The target is a bacterial peroxiredoxin with this sequence: MSKFLFVLSRGPEDVTRSVRAFFLAKVAANKGHEVTVFLLDEAVYWTNLGMAEKVRIPTGDALIDQIKELRAKNVRFLVCKPCADVRLIHEDDLPAGFEISTAAVLIDMADEAKVFSF

The starting design is a 65-residue minibinder: GLSAAERAERERLIRRLRRLKIQHERFSALLNALSGGNLSAEIRAIIGVLERQIAETERRLAALQ

The site on the target combines helices and loops. Pro12, Tyr45, Met51, Val55 and Leu88 offer largely nonpolar surface, alongside polar Asn48, basic Lys54 and acidic Glu13, Asp92 and Asp93. The binder's first helix meets Tyr45 and the stretch from Val86 to Asp93, while its second covers Pro12, Glu13 and the stretch from Asn48 to Lys54.

All structures and binding effects described here are computed, not measured. Each step alters the working design, the best so far, and only improvements are carried forward.

## Step 1: I46E/V49A

Predicted binding after I46E/V49A is far worse than that of the starting design. In the binder's second helix, Ile46 rests against target Pro12 and Met51, and Val49 against Gly50, Met51 and Lys54. The variant cannot be placed reliably. A charge on nonpolar surface and a shortened side chain could each be responsible.

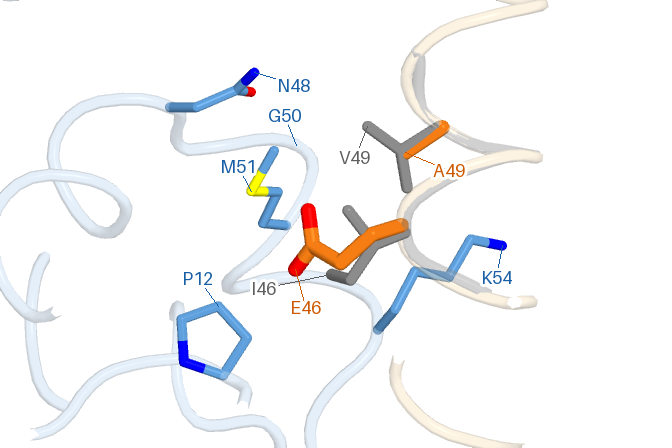
I46E/V49A laid onto the earlier pose, with old side chains gray, new ones orange, and target Pro12, Asn48, Gly50, Met51 and Lys54 blue. Only one of the repeated predictions is pictured each time, with dashes for its possible hydrogen bonds; a bond that most other predictions lack is treated as absent in the text.

## Step 2: Q53R

Q53R greatly hurts predicted binding. Gln53, in the binder's second helix, hydrogen-bonds to target Asn48, whereas arginine leaves the binding arrangement uncertain. The longer, charged side chain probably cannot fit where the neutral amide does.

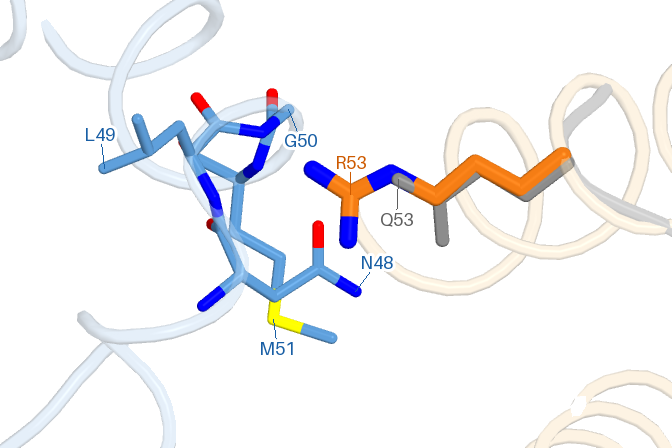
Q53R superimposed on the earlier pose, beside target Asn48, Leu49, Gly50 and Met51.

## Step 3: R15H/E42K

Following R15H/E42K, the target is expected to be bound about as well as before. The binder loses the salt bridge from Arg15 to target Asp92, which thus appears dispensable. Its residue 42 stays marginal, grazing target Pro12 and Val15 as glutamate, and Pro12 and Glu13 as lysine.

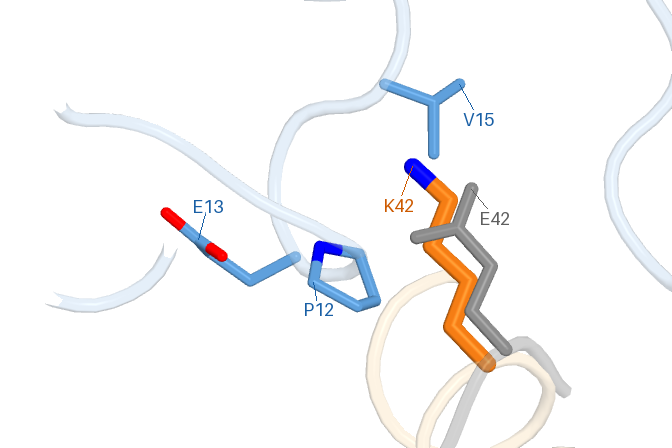
E42K near target Pro12, Glu13 and Val15.

## Step 4: I22L

When I22L is modelled, the stability of the complex is essentially unaffected. Both isomers reach from the first helix to target Leu88, suggesting that either branching pattern serves. Binder Val49 loses touch with target Lys54 at no evident cost.

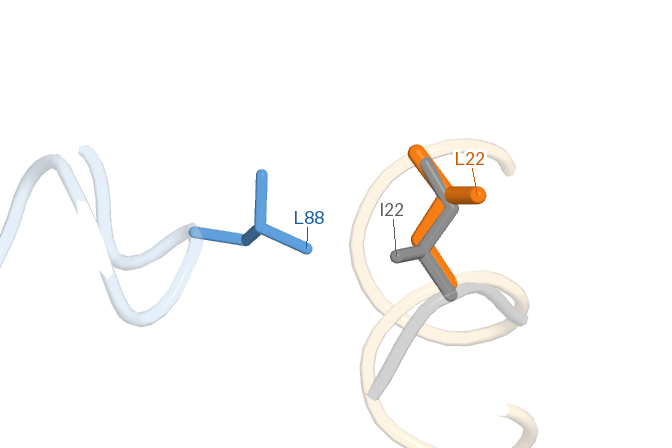
I22L beside target Leu88.

## Step 5: V49Y

Computed binding after V49Y is worse than that of the working design. Tyrosine keeps valine's contacts with target Gly50 and Lys54 and hydrogen-bonds to Asn48, but leaves Met51. First-helix contacts also rearrange, and binder Arg16 loses its salt bridge to target Asp93. The bulky ring may displace the whole binder.

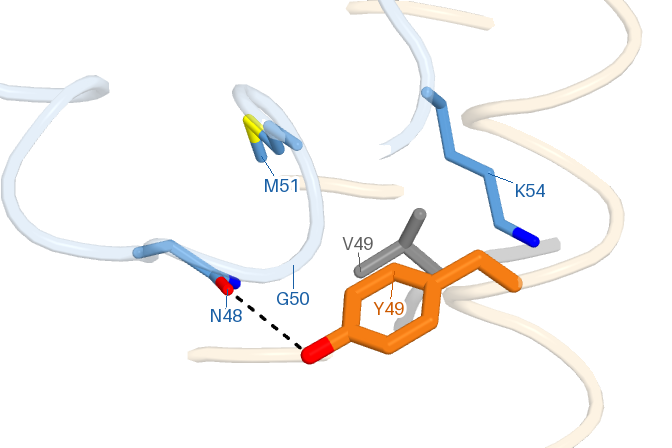
V49Y with target Asn48, Gly50, Met51 and Lys54.

## Step 6: Q23N/R52E

Q23N/R52E makes little difference to predicted binding. Binder Gln23 hydrogen-bonds to the target backbone at Arg87 and Leu88; the shorter asparagine reaches only Arg87. R52E removes a positive charge near target Lys54 without forming a lasting salt bridge. The effects may be small or may cancel.

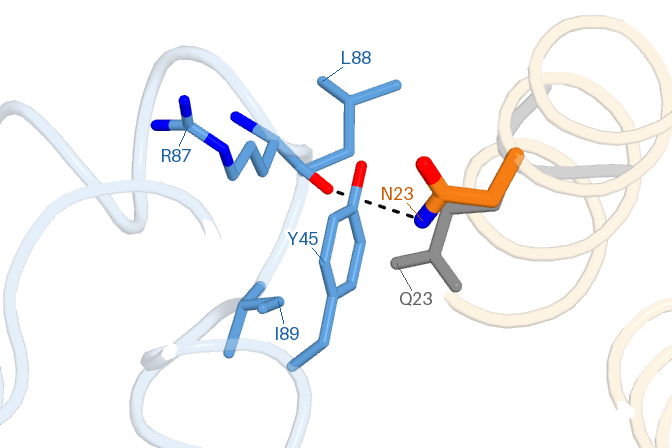
Q23N near target Tyr45, Arg87, Leu88 and Ile89.

## Step 7: F27I/I46V

Following F27I/I46V, predicted affinity stays about level. Binder Ile27 keeps phenylalanine's contact with target Tyr45 and adds Met51, while binder Val46 still covers target Pro12 and Met51. Although some surrounding contacts shift, both positions seem to accept a smaller hydrophobic residue.

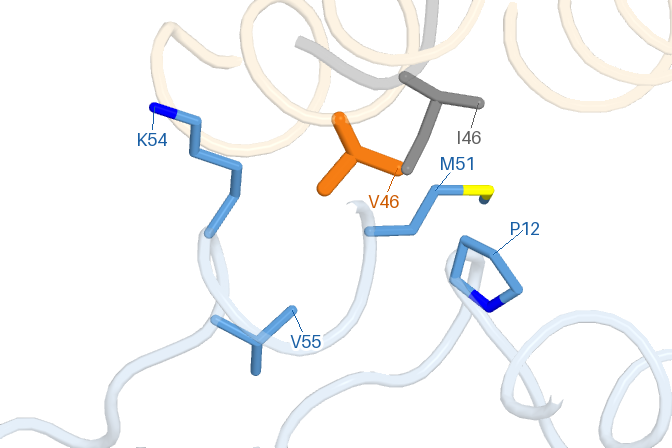
I46V with target Pro12, Met51, Lys54 and Val55.

## Step 8: L30W

With L30W, the modelled complex is stabilized. Leu30, in the binder's first helix, has no lasting partner, but tryptophan reaches target Pro12 and Glu13, and binder Phe27 now also meets target Pro12 and Met51. Aromatic faces pack well against proline rings, which plausibly explains the gain. This variant becomes the working design.

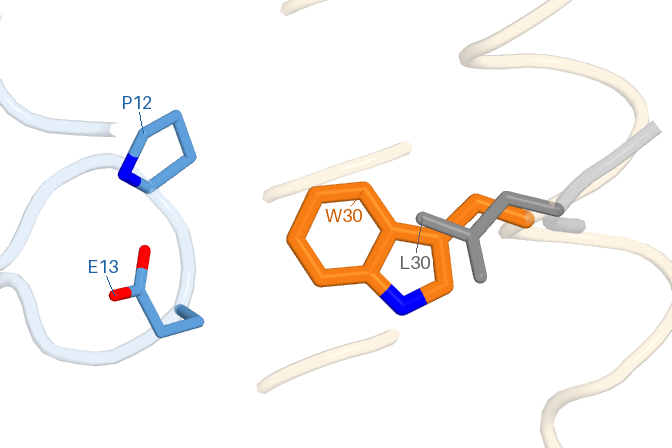
L30W beside target Pro12 and Glu13.

## Step 9: N32A

Predicted binding after N32A is on par with that of the new working design. Neither asparagine nor alanine engages the target from this first-helix position, so removing the amide presumably costs the interface nothing.

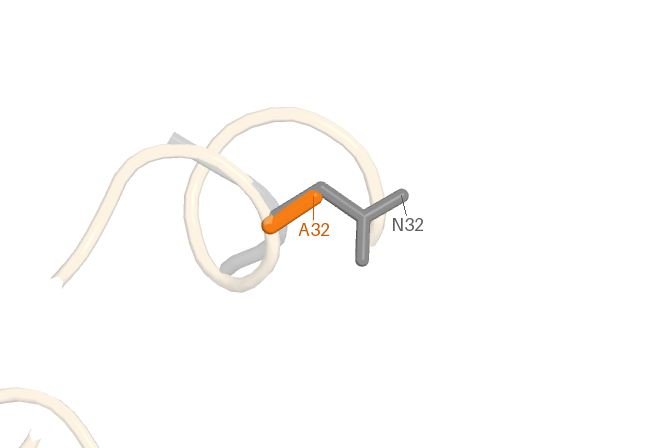
N32A, with no target residue close enough to draw.

## Step 10: A45V/R52Q

A45V/R52Q leaves computed binding much as it is. In the second helix, Val45 presses against target Lys54, which alanine only brushes, and Gln52 removes a like charge near that lysine. Binder Ile46 meanwhile parts from target Pro12, possibly offsetting any benefit.

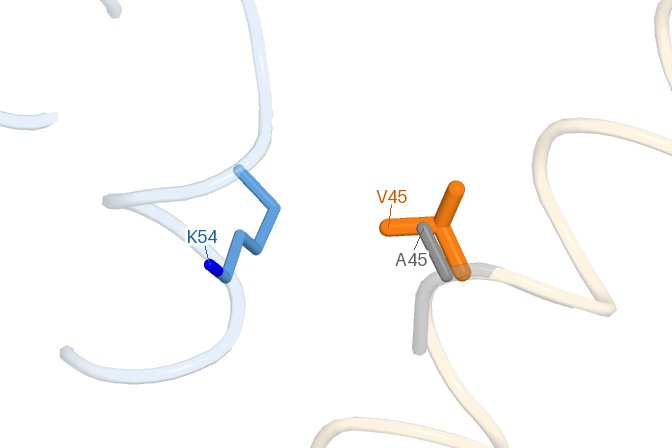
A45V beside target Lys54.

## Step 11: R15K/V49I

Following R15K/V49I, the target is expected to be bound less well. Binder residue 15 gives up only a glancing contact with target Asp92, and binder Ile49 meets target Gly50, Met51 and Lys54 just as valine does. These contacts do not explain the decline, although crowding at position 49 would agree with V49Y.

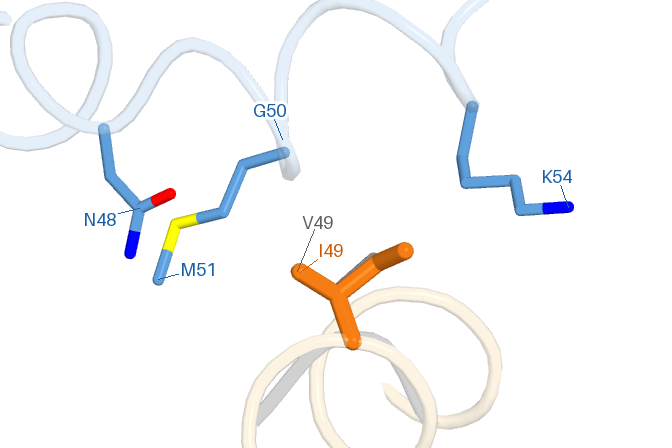
V49I with target Asn48, Gly50, Met51 and Lys54.

## Step 12: R16N/F27Y

When R16N/F27Y is modelled, the complex is strongly destabilized. Binder Asn16 cannot reproduce arginine's salt bridge to target Asp93. Binder Tyr27 trades target Met51 for Glu13, and its neighbour Trp30 loses target Pro12. The missing charge, a hydroxyl in nonpolar surroundings, or both could be the cause.

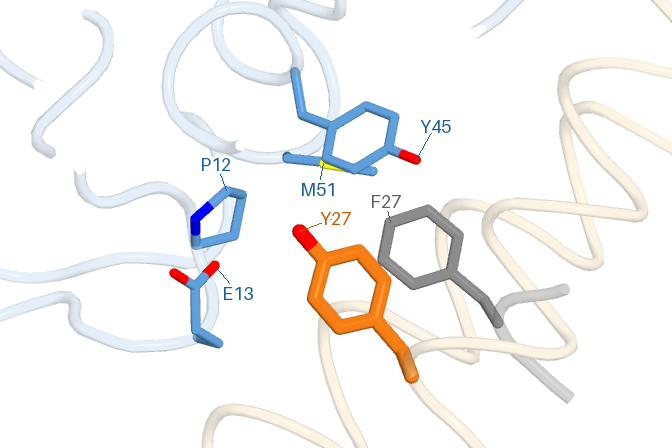
F27Y among target Pro12, Glu13, Tyr45 and Met51.

## Step 13: A33S/E42D

Predicted binding after A33S/E42D is better than that of the working design. Shortening the acidic side chain at binder position 42 moves its contact from target Val15 to Val55, while binder residue 33 stays off the interface. This does not clearly explain the gain, and neither substitution can be credited alone. Both are carried forward.

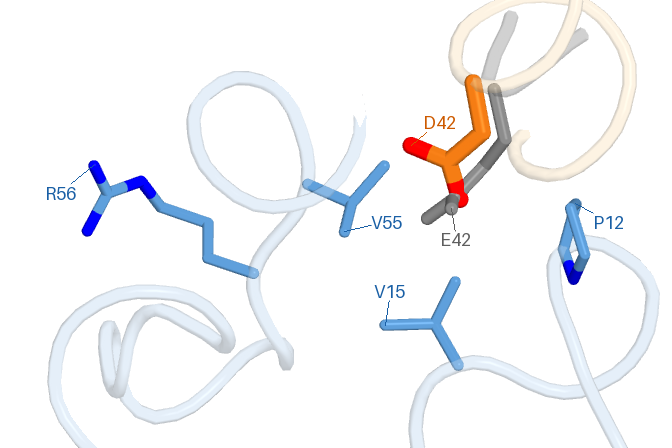
E42D near target Pro12, Val15, Val55 and Arg56.

## Step 14: A41D

A41D has no appreciable effect on predicted binding. Although next to binder Asp42, this second-helix position makes no sustained target contact with either residue, so the added charge probably remains in solvent.

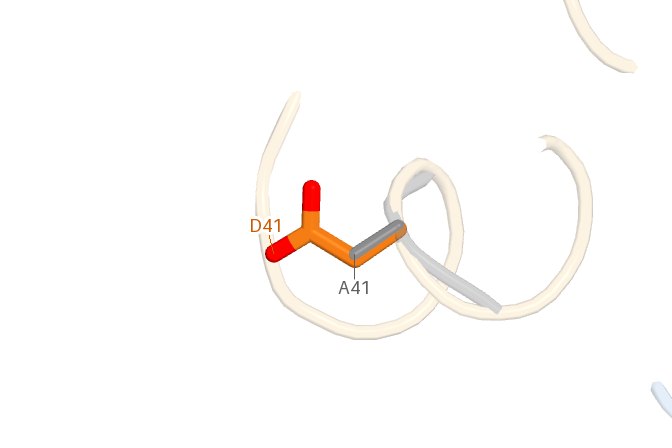
A41D, with no target residue within drawing distance.

## Step 15: R18G/D42L

Following R18G/D42L, the target is predicted to be bound better. Binder Asp42 touches only target Val55, whereas leucine spans Pro12, Lys54 and Val55. Binder Ala45 also settles against Lys54, though binder Phe27 and Leu39 release target Pro12 and Glu13, respectively. Since binder position 18 stays off the interface, broader nonpolar packing is the likelier cause, but D42L is not tested alone. Both substitutions join the working design.

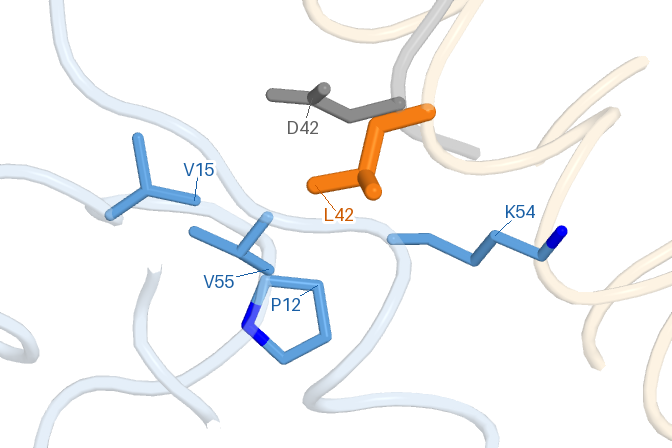
D42L with target Pro12, Val15, Lys54 and Val55.

## Step 16: Q23V

With Q23V, the modelled complex is about as stable as before. Valine gives up glutamine's hydrogen bonds to the target backbone at Arg87 and Leu88 and lies against Leu88 instead. Nonpolar contact apparently compensates, or those bonds contribute little.

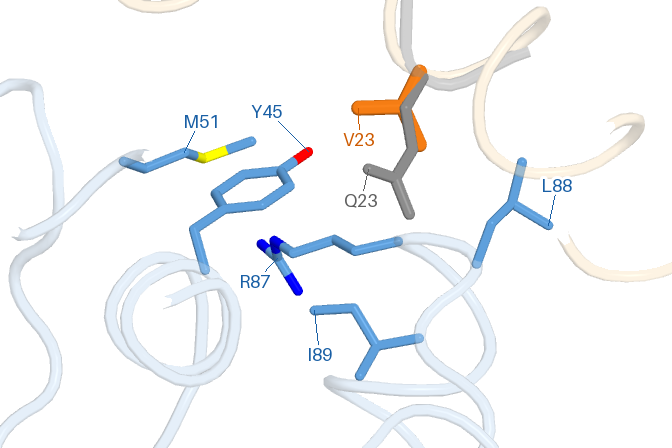
Q23V near target Tyr45, Met51, Arg87, Leu88 and Ile89.

## Step 17: R16K/R52F

Computed binding after R16K/R52F roughly matches that of the working design. Binder Lys16 touches target Asp93 without arginine's salt bridge, so a nearby positive charge may suffice. Binder Phe52 removes the like charge near target Lys54 but finds no steady partner.

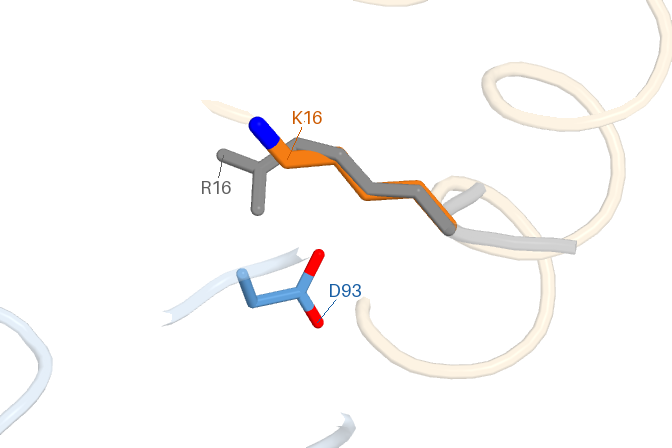
R16K beside target Asp93.

## Step 18: Q23K/I46Y

Q23K/I46Y severely weakens predicted binding. It replaces binder Gln23, bonded to the target backbone, and binder Ile46, seated on target Pro12 and Met51, and no dependable arrangement emerges. Tyrosine may be too large for that seat, or lysine may be repelled by target Arg87.

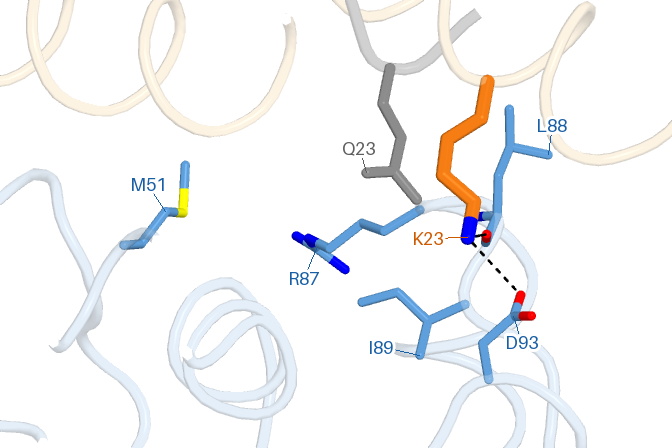
Q23K with target Met51, Arg87, Leu88, Ile89 and Asp93.

## Step 19: F27E

Following F27E, the target is expected to be bound far less well. Glutamate keeps contact with target Tyr45 and even hydrogen-bonds to it, but loses Met51. Binder Arg19 leaves target Leu88 and gains polar links to His90 and Asp92. These new bonds seemingly cannot repay the cost of drawing a carboxylate out of water onto nonpolar surface.

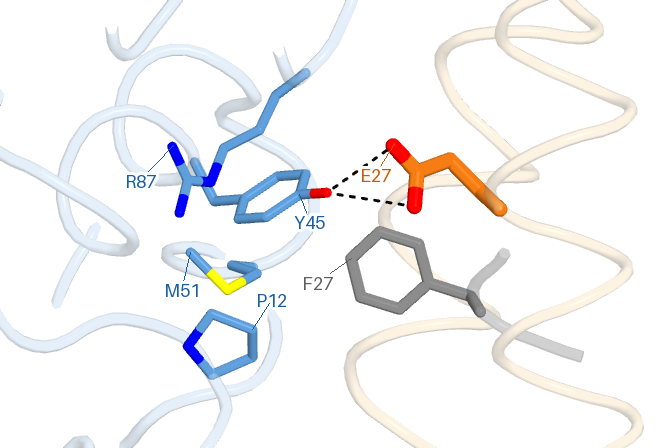
F27E among target Pro12, Tyr45, Met51 and Arg87.

## The final design and what the site favors

The best design is the one from step 15, which carries R18G/L30W/A33S/E42L and is predicted to bind far better than the start.

Its sequence is: GLSAAERAERERLIRRLGRLKIQHERFSAWLNSLSGGNLSALIRAIIGVLERQIAETERRLAALQ

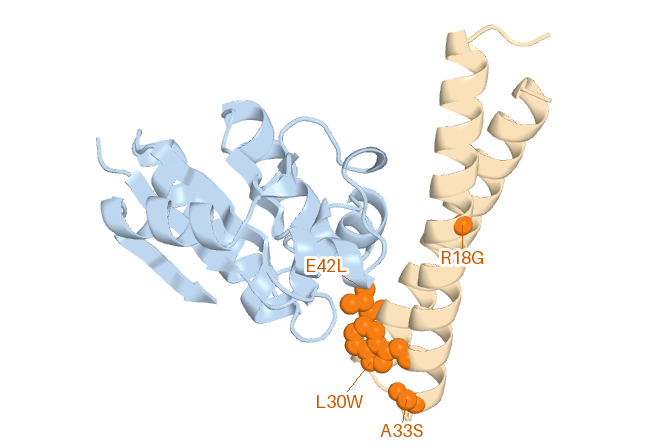
The whole final complex, with the target pale blue, the binder pale orange and side chains that differ from the start as orange spheres.

The predictions favor a binder that covers target Pro12, Tyr45, Met51 and Val55 with hydrophobic side chains of suitable size. On the binder, that means tryptophan at 30, leucine at 42, phenylalanine or isoleucine at 27, isoleucine or valine at 46, and valine at 49. Either isoleucine or leucine at 22 serves against target Leu88.

Around this patch, they favor binder Gln53 facing target Asn48, and probably a positive residue at binder position 16 facing target Asp93. Binder Arg12, Arg19, Arg26 and Leu50 also contact the target, but their importance is untested. Binder position 23 accepts glutamine, asparagine or valine, and positions 32, 41 and 52 tolerate the substitutions tried.

The predictions argue against glutamate at 27, arginine at 53 and tyrosine at 49. Glutamate or tyrosine at 46, tyrosine at 27 and isoleucine at 49 are also suspect, though each appears only in a paired substitution. Above all, they discourage adding a hydrogen bond at the expense of well-fitted nonpolar contact around target Met51.